# Mutations in a nanobody against a bacterial ferredoxin subunit

The target was a bacterial non-heme iron oxygenase ferredoxin subunit, possibly just one domain of it.

Target sequence: MANFVKVATHGELKPGEGKSLLVENVPIALFYVGDKYYAIEDTCCHRGGPLGEGSVDGLSVACPWHGWEFDLVTGECRTNPGARQRTYEVKVEGNDILVGLE

Starting nanobody, numbered sequentially along the chain: DVQLVESGGGSVQAGGSLRLSCAASGRTLDDLIAAWFRQAPGKEREFVVAILELFGLTSYADSVKGRFTISVDNAKDTVYLQMNSLKPEDTAVYYCAARDYYHFGSRNYDYWGLGTQVTVSS

The predicted pose of the binder on its target:
């Protein structure tokens, strides 16, 4: 069953920015790009670097530790094909940004 | 591989404070996401707070925000829960739990303490 949890308020992220968050026990990277929010697992599948602190370019983020690049929409790794970050559904309700943890 | 031992529980009147401790052995807290859960009689275990100390990230349940503060003493490998402005509704067994930050894709807490009782009288 999907549980949506408030993780941020609209305006906390500047356009083109990401942020690492802890949502209950799940590290989540939240991004604001093109007037939409994207959420992926923050823990980079390579070596655990915090993707929310990575460099954002369009709909891609590069992990700050070793530069693995991930698509924010699909979670697919461009640097190592076959690797994928988990993605999460994001809802915007008023000014509340919510992430589905199921 | 990791052992968690809670302490600091007890009885207090509403409005009072308690500080819970969770001592970890076997690993440093840097590699763990640590959390407190609680379970009142006849209710399901519920999330209270978590900390990922490695990156300075915390998450609080709405019911405890502004009243409870989680912290870590890395020198002692101990997680603390400072509970202020306690209410009768906070009465529960409090459990320390942890999971490996580097266990990618898992949301399960692998390590659990045996719990410490907190009783808040009106």
């Amino acid at each position: 069953m999907a549980n949506f949890v408030k993780v941020a308020t609209h305006g906390e992220l500047k356009p083109g920015e990401g942020k690492s968050l802890l949502v209950e026990n799940v590290p989540i990277a939240l991004f604001y790009v093109g007037d939409k929010y994207y959420a992926i697992e923050d823990t980079c599948c390579h070596r655990g670097g915090p993707l929310g602190e990575g460099s954002v370019d369009g709909l891609s983020v590069a992990c700050p530790w070793h530069g693995w690049e991930f698509d924010l929409v699909t979670g697919e790794c461009r640097t190592n094909p076959g690797a994928r970050q988990r993605t999460y559904e994001v809802k915007v309700e008023g000014n509340d940004i919510l992430v589905g943890l199921e | 591989d990791v052992q968690l031992v809670e302490s600091g529980g007890g009885s207090v009147q509403a409005g009072g404070s308690l500080r819970l401790s969770c001592a970890a052995s076997g690993r440093t807290l840097d590699d763990l996401i640590a959390a407190w859960f609680r379970q009142a009689p006849g209710k399901e275990r519920e999330f209270v707070v978590a900390i990922l100390e490695l990156f300075g990230l915390t998450s609080y349940a709405d019911s405890v925000k502004g009243r409870f503060t989680i912290s870590v003493d890395n020198a002692k490998d101990t997680v603390y829960l400072q509970m202020n402005s306690l209410k009768p509704e906070d009465t529960a067994v409090y459990y320390c739990a942890a999971r490996d930050y580097y266990h990618f894709g898992s949301r399960n807490y692998d390590y659990w303490g045996l719990g410490t009782q907190v009783t808040v009288s009106s």

All structures and binding effects described here were computational predictions, with no experimental measurement behind them.

## Y101F/Y109F

The CDR3 double mutant Y101F/Y109F was predicted to bind far worse than the starting design, which remained the reference. Binder Y101 had rested against target P27, T43 and G48 and hydrogen-bonded to the G48 backbone, while binder Y109 had touched target N25. The mutant could not be placed reliably on the target. Phenylalanine lacks tyrosine's hydroxyl, so losing the G48 bond may have mattered, but the effects of the two mutations could not be separated.

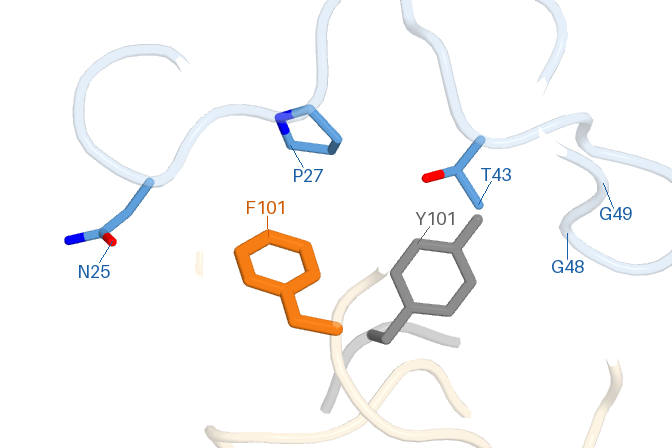
Y101F near target N25, P27, T43 and G48, with the old side chain in gray, the new one in orange and target residues in blue. The close-ups each come from a single predicted structure, whose polar contacts are dashed; some don't hold up in repeat predictions, and the text doesn't count them.

## S59D/G105R

Combining S59D in CDR2 with G105R in CDR3 was expected to reduce affinity. In the reference, S59 met target L22 and E24 and hydrogen-bonded to the E24 backbone, and the backbone of G105 bonded to target E41. The mutant's binding geometry was uncertain. An aspartate beside E24 could have been repelled, and arginine could have crowded the glycine site, but neither explanation was tested alone.

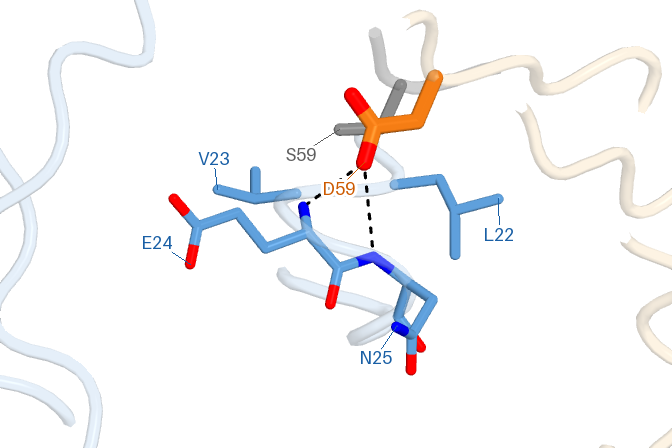
S59D beside target L22, V23, E24 and N25.

## Y109L

Y109L came out far behind in the prediction. It replaced the CDR3 tyrosine lying against target N25 with a shorter, branched side chain, and no dependable complex emerged. Position 109 therefore appeared sensitive, although its modest contact did not explain so large a loss.

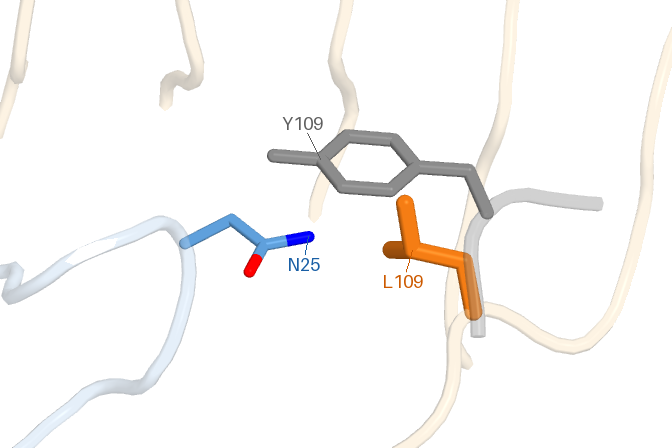
Y109L next to target N25.

## F55G

The CDR2 mutation F55G was predicted to diminish binding sharply. F55 had nestled against target P50 and W65, both good partners for an aromatic ring. Glycine removed that nonpolar surface and would also have loosened the loop, and either effect could account for the mutant having no well-defined position on the target.

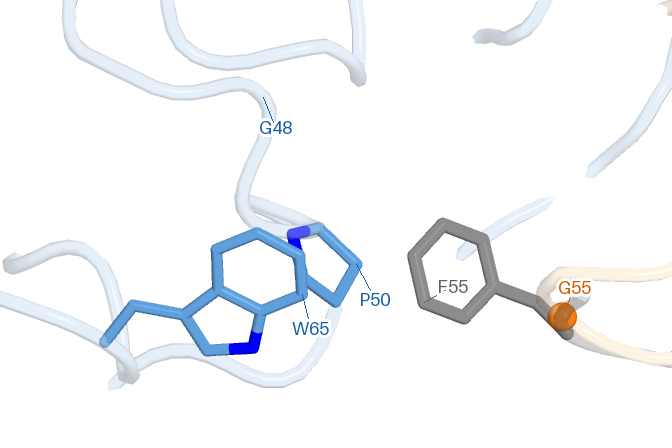
F55G with target G48, P50 and W65.

## I33M

With I33M in CDR1, the nanobody was predicted to bind worse. Isoleucine had touched target N25 and P27, whereas methionine kept N25 but traded P27 for L22. Binder L52 also lost its contact with L22, and binder Y101 no longer lay against P27 or G48. The longer side chain seemed to have disturbed the fit of the neighboring loops.

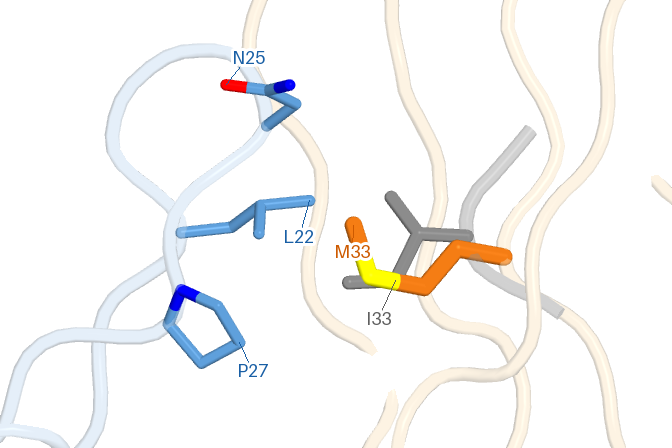
I33M among target L22, N25 and P27.

## S106T

S106T left predicted binding about the same and was not kept. Neither serine nor threonine at this CDR3 position made a persistent contact with the target, so the extra methyl group apparently had little to gain or disrupt.

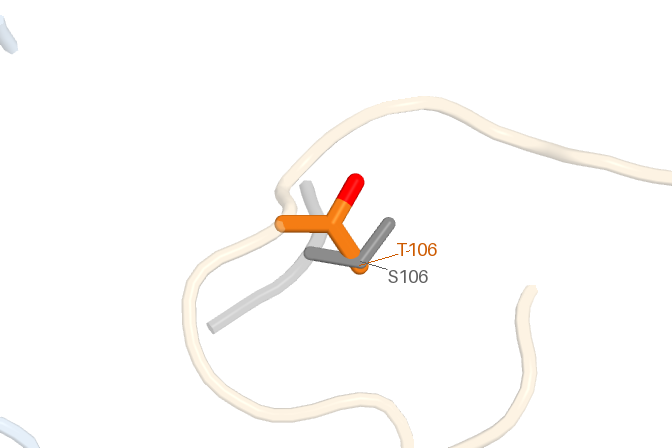
S106T, with no target residue near enough to be shown.

## Y101K

Lysine at binder position 101, Y101K, was expected to reduce affinity. The tyrosine had offered a broad ring to target P27, T43 and G48, along with a hydrogen bond to the G48 backbone. Lysine can donate hydrogen bonds too, but its slender, mobile chain may have been a poor substitute. The modelled complex was too uncertain to show what it did.

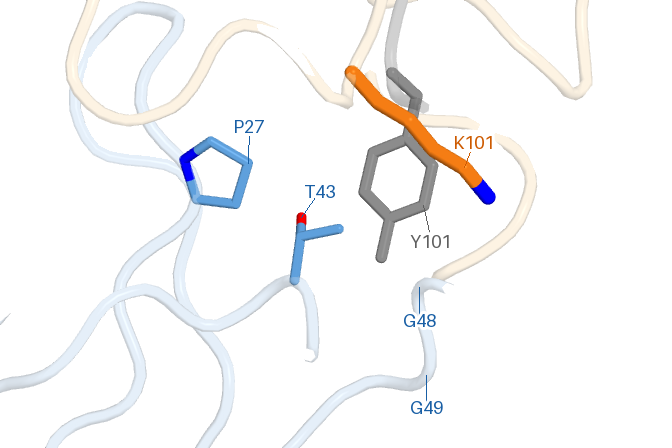
Y101K near target P27, T43, G48 and G49.

## Y109M

Y109M was predicted to boost binding and became the new reference. Methionine touched target N25 just as tyrosine had, and the gains appeared in CDR2, where binder A50 reached N25 and binder S59 added a hydrogen bond to the backbone of target L22. A flexible, unbranched chain may have let the surfaces settle together in a way that neither the ring nor branched leucine allowed.

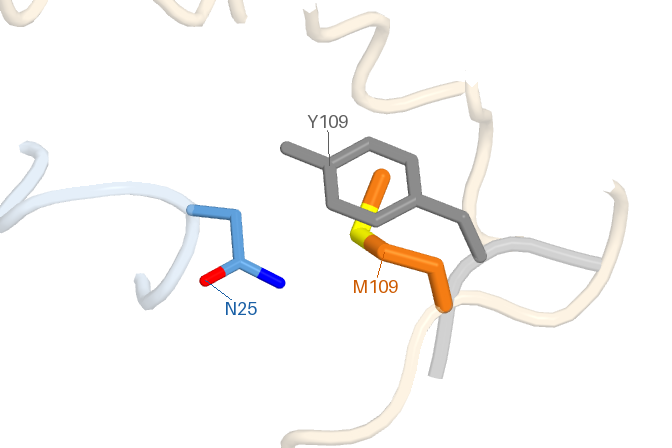
Y109M alongside target N25.

## F104L

Added to that reference, F104L in CDR3 came out ahead in the prediction and was carried forward. Phenylalanine had covered target T43, C45, R47 and G48. Leucine retained T43 and C45, gave up R47 and G48, and picked up E41, while binder Y101 gained a hydrogen bond to T43. The smaller nonpolar side chain plausibly fitted this patch better and let its neighbor adjust.

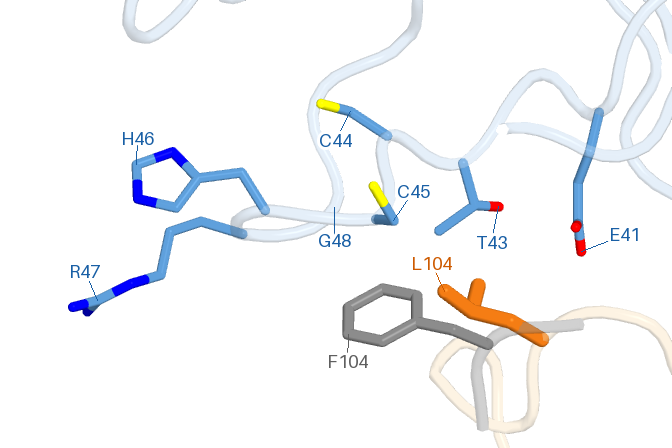
F104L against target E41, T43, C45, R47 and G48.

## S59Y

The S59Y mutant was predicted to bind much worse than the Y109M/F104L reference. Binder S59 had sat against target L22 and E24, hydrogen-bonding to the backbone of both. With tyrosine, no trustworthy binding arrangement was found. Its hydroxyl lies at the far end of a bulky ring, which probably could not fit where serine had approached the target's main chain.

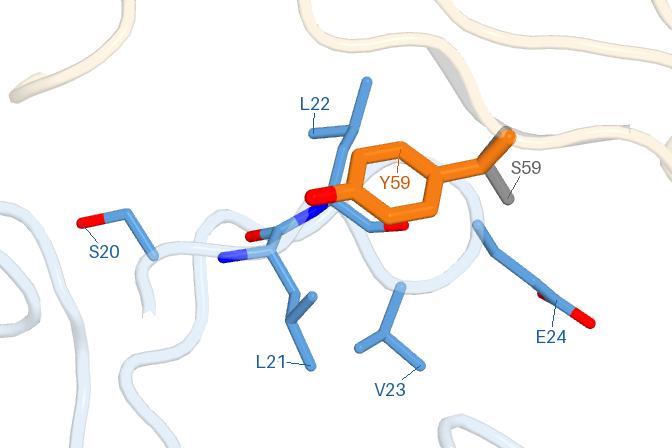
S59Y overlaid on the earlier design's pose, near target S20, L21, L22, V23 and E24.

## M109W

M109W was expected to reduce affinity greatly. Tryptophan still touched target N25, and new contacts formed from binder I33 and L57 to target L22 and from binder R99 to N25. However, the A50 contact and the S59 bond to L22 that had arrived with methionine both vanished, as did S59's packing against target E24. The large ring apparently shifted the interface in a way the new contacts could not offset.

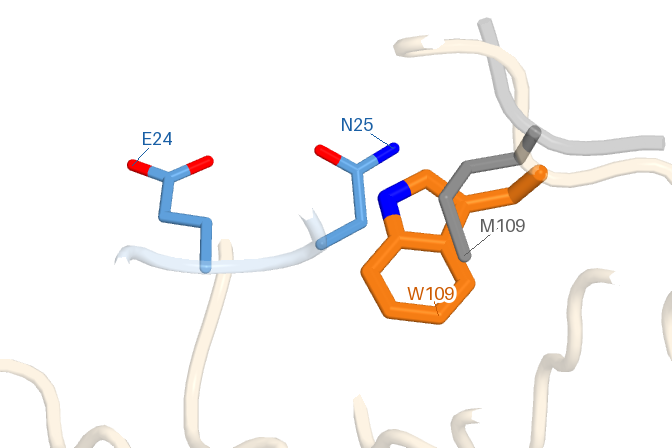
M109W beside target E24 and N25.

## Y101H

Y101H came out behind in the prediction. Binder Y101 had spanned target P27, T43 and G48, with hydrogen bonds to T43 and the G48 backbone. Histidine engaged only T43, touching it and bonding to it through the binder's backbone. Binder Y102 gained packing and a hydrogen bond at target R47, and binder L57 reached L22, but these did not compensate. Histidine may simply have been too short to reach G48.

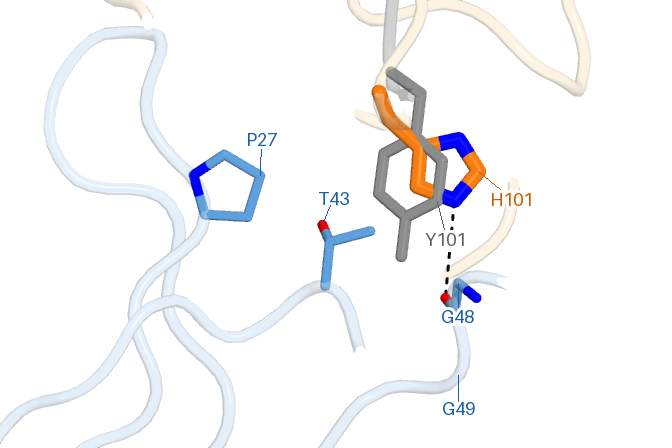
Y101H with target P27, T43, G48 and G49.

## E53P/Y101R

Together, E53P in CDR2 and Y101R in CDR3 were expected to enhance affinity, and both entered the reference. Binder position 53 had no lasting target contact before or after. R101 kept tyrosine's packing and hydrogen bond at target G48 but let go of P27 and T43, and binder S59 lost its bond to the L22 backbone.

Arginine's long reach and flat, hydrogen-donating tip may have suited G48 better than lysine or histidine had, and proline may have stiffened CDR2. The contacts alone did not explain the gain, and neither mutation could be credited separately.

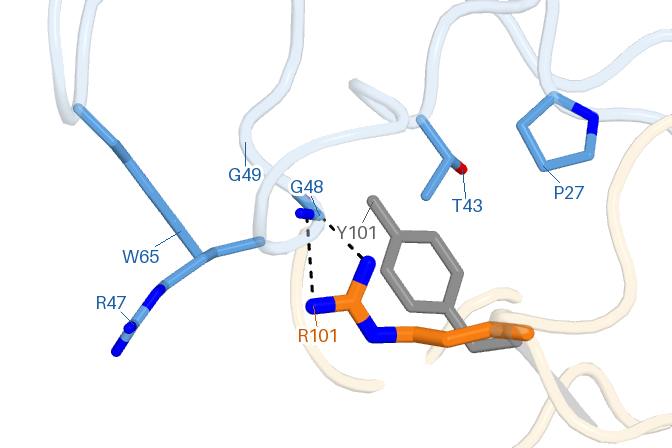
Y101R near target P27, T43, R47, G48 and W65.

## L54Y

Predicted affinity was essentially unchanged by L54Y in CDR2, so the reference stood. Leucine had only grazed target W65, whereas tyrosine lay against it. Meanwhile, binder R101 lost its packing against target G48, which may have cancelled any benefit from the new aromatic contact.

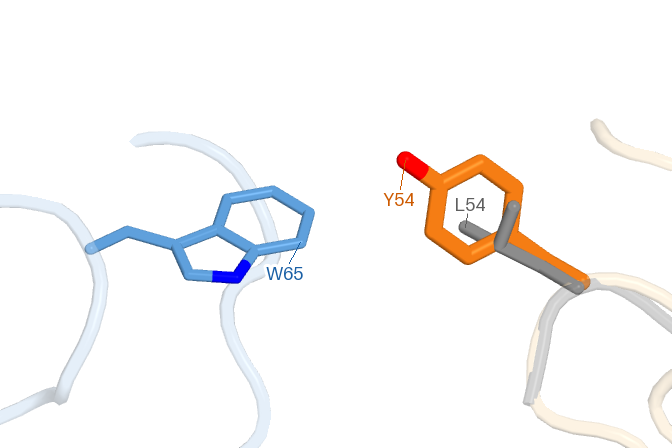
L54Y next to target W65.

## L57W/G105R

The pair L57W/G105R was predicted to diminish binding severely. In CDR2, L57 had rested on target S20 and L21, while tryptophan kept S20 and reached D42 and P50 in place of L21. In CDR3, the backbone of G105 had hydrogen-bonded to target R86, but R105 held no stable contact. Added bulk at 57 and a positive charge near R86 were both possible causes.

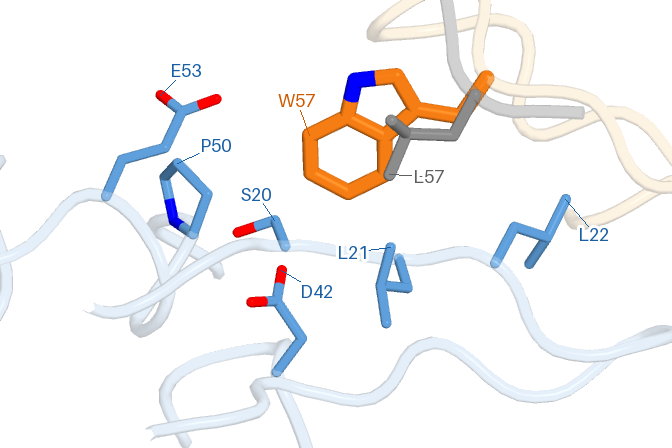
L57W among target S20, L21, L22, D42 and P50.

## I33T

I33T was predicted to bind worse than the reference. The smaller, polar threonine stayed against target N25 but lost P27. Binder R99 also lost its hydrogen bond to the N25 backbone, although binder Y102 gained contact with target G48. Since methionine had lost P27 as well, isoleucine's particular size and shape seemed to matter for spanning N25 and P27.

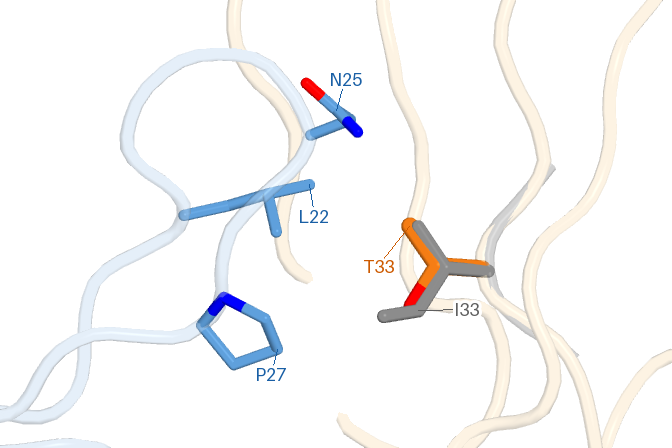
I33T near target L22, N25 and P27.

## G105A

G105A came out level with the reference in the prediction and was not adopted. Alanine preserved the backbone hydrogen bond to target R86, added another to target E41 and touched R86 directly. A methyl group appeared to fit here, though the added contacts brought no clear advantage.

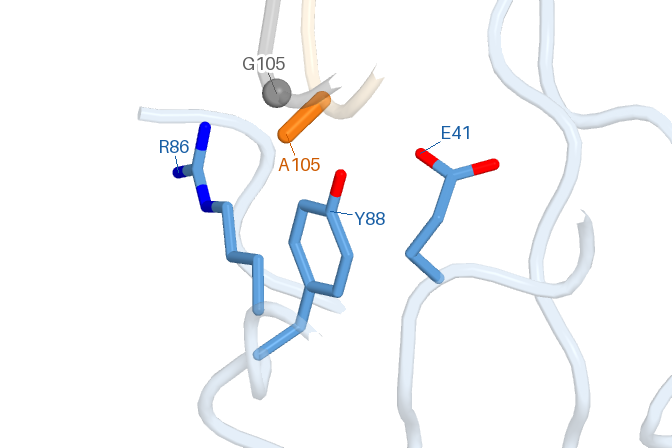
G105A with target E41, R86 and Y88.

## T58Y

The CDR2 mutation T58Y made no appreciable difference to predicted binding, and threonine was retained. Both residues merely brushed target L22, suggesting that the larger ring found no useful surface to cover.

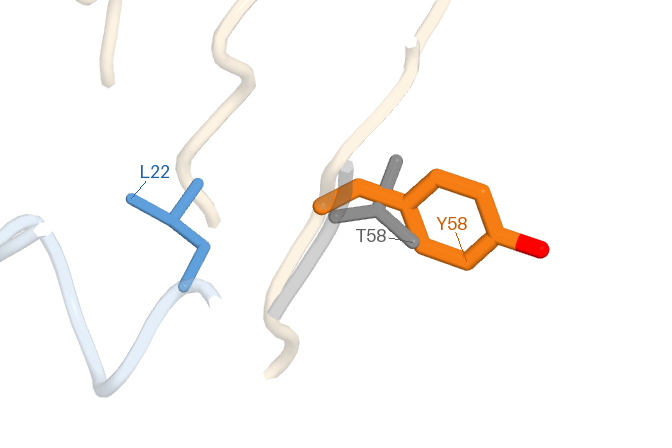
T58Y beside target L22.

## The resulting design

The best design overall carried E53P/Y101R/F104L/Y109M. It was predicted to bind far better than the starting nanobody, and its interface was modelled with confidence.

Final sequence: DVQLVESGGGSVQAGGSLRLSCAASGRTLDDLIAAWFRQAPGKEREFVVAILPLFGLTSYADSVKGRFTISVDNAKDTVYLQMNSLKPEDTAVYYCAARDRYHLGSRNMDYWGLGTQVTVSS

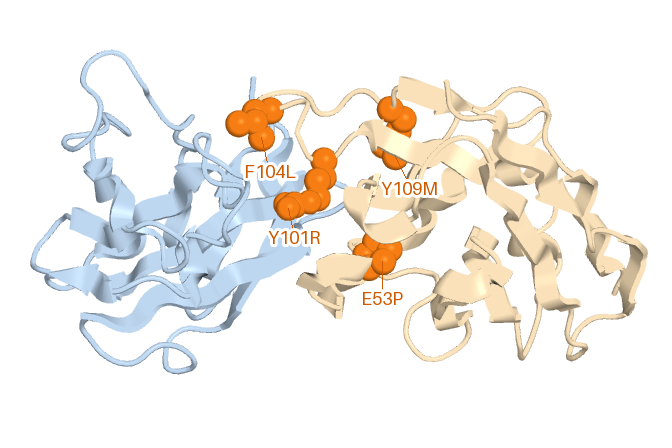
The final complex, with the target in pale blue, the binder in pale orange and side chains that differ from the start as orange spheres.

## What the predictions favored for this target

Much of the modelled interface centered on the target stretch from S20 to P27. Binder I33, A50 and M109 surrounded target N25, while binder R99 and the backbone of R107 hydrogen-bonded to it. Target E24 met binder F47, S59 and R107, the last through a salt bridge, and binder L52 and L57 supplied nonpolar contacts at either end of the stretch. Among the variants tried, the predictions favored isoleucine at 33, a small hydrogen-bonding serine at 59 and flexible methionine at 109.

Across the rest of the site, they favored keeping phenylalanine at binder position 55 against target P50 and W65, and a compact leucine at 104 against target E41, T43 and C45. Position 101 did best with a side chain that reached and hydrogen-bonded to the backbone of target G48, either tyrosine or arginine, the latter tested only with P53. Glycine or alanine suited 105, near target R86, and the mutations at 54, 58 and 106 mattered little.

The predictions argued against removing the side chain at 55, and against tyrosine at 59, leucine or tryptophan at 109, methionine or threonine at 33, and lysine or histidine at 101. Y101F/Y109F, S59D/G105R and L57W/G105R were disfavored as pairs. Overall, side chains that fitted closely and preserved their neighbors' interactions were favored over those that only added bulk.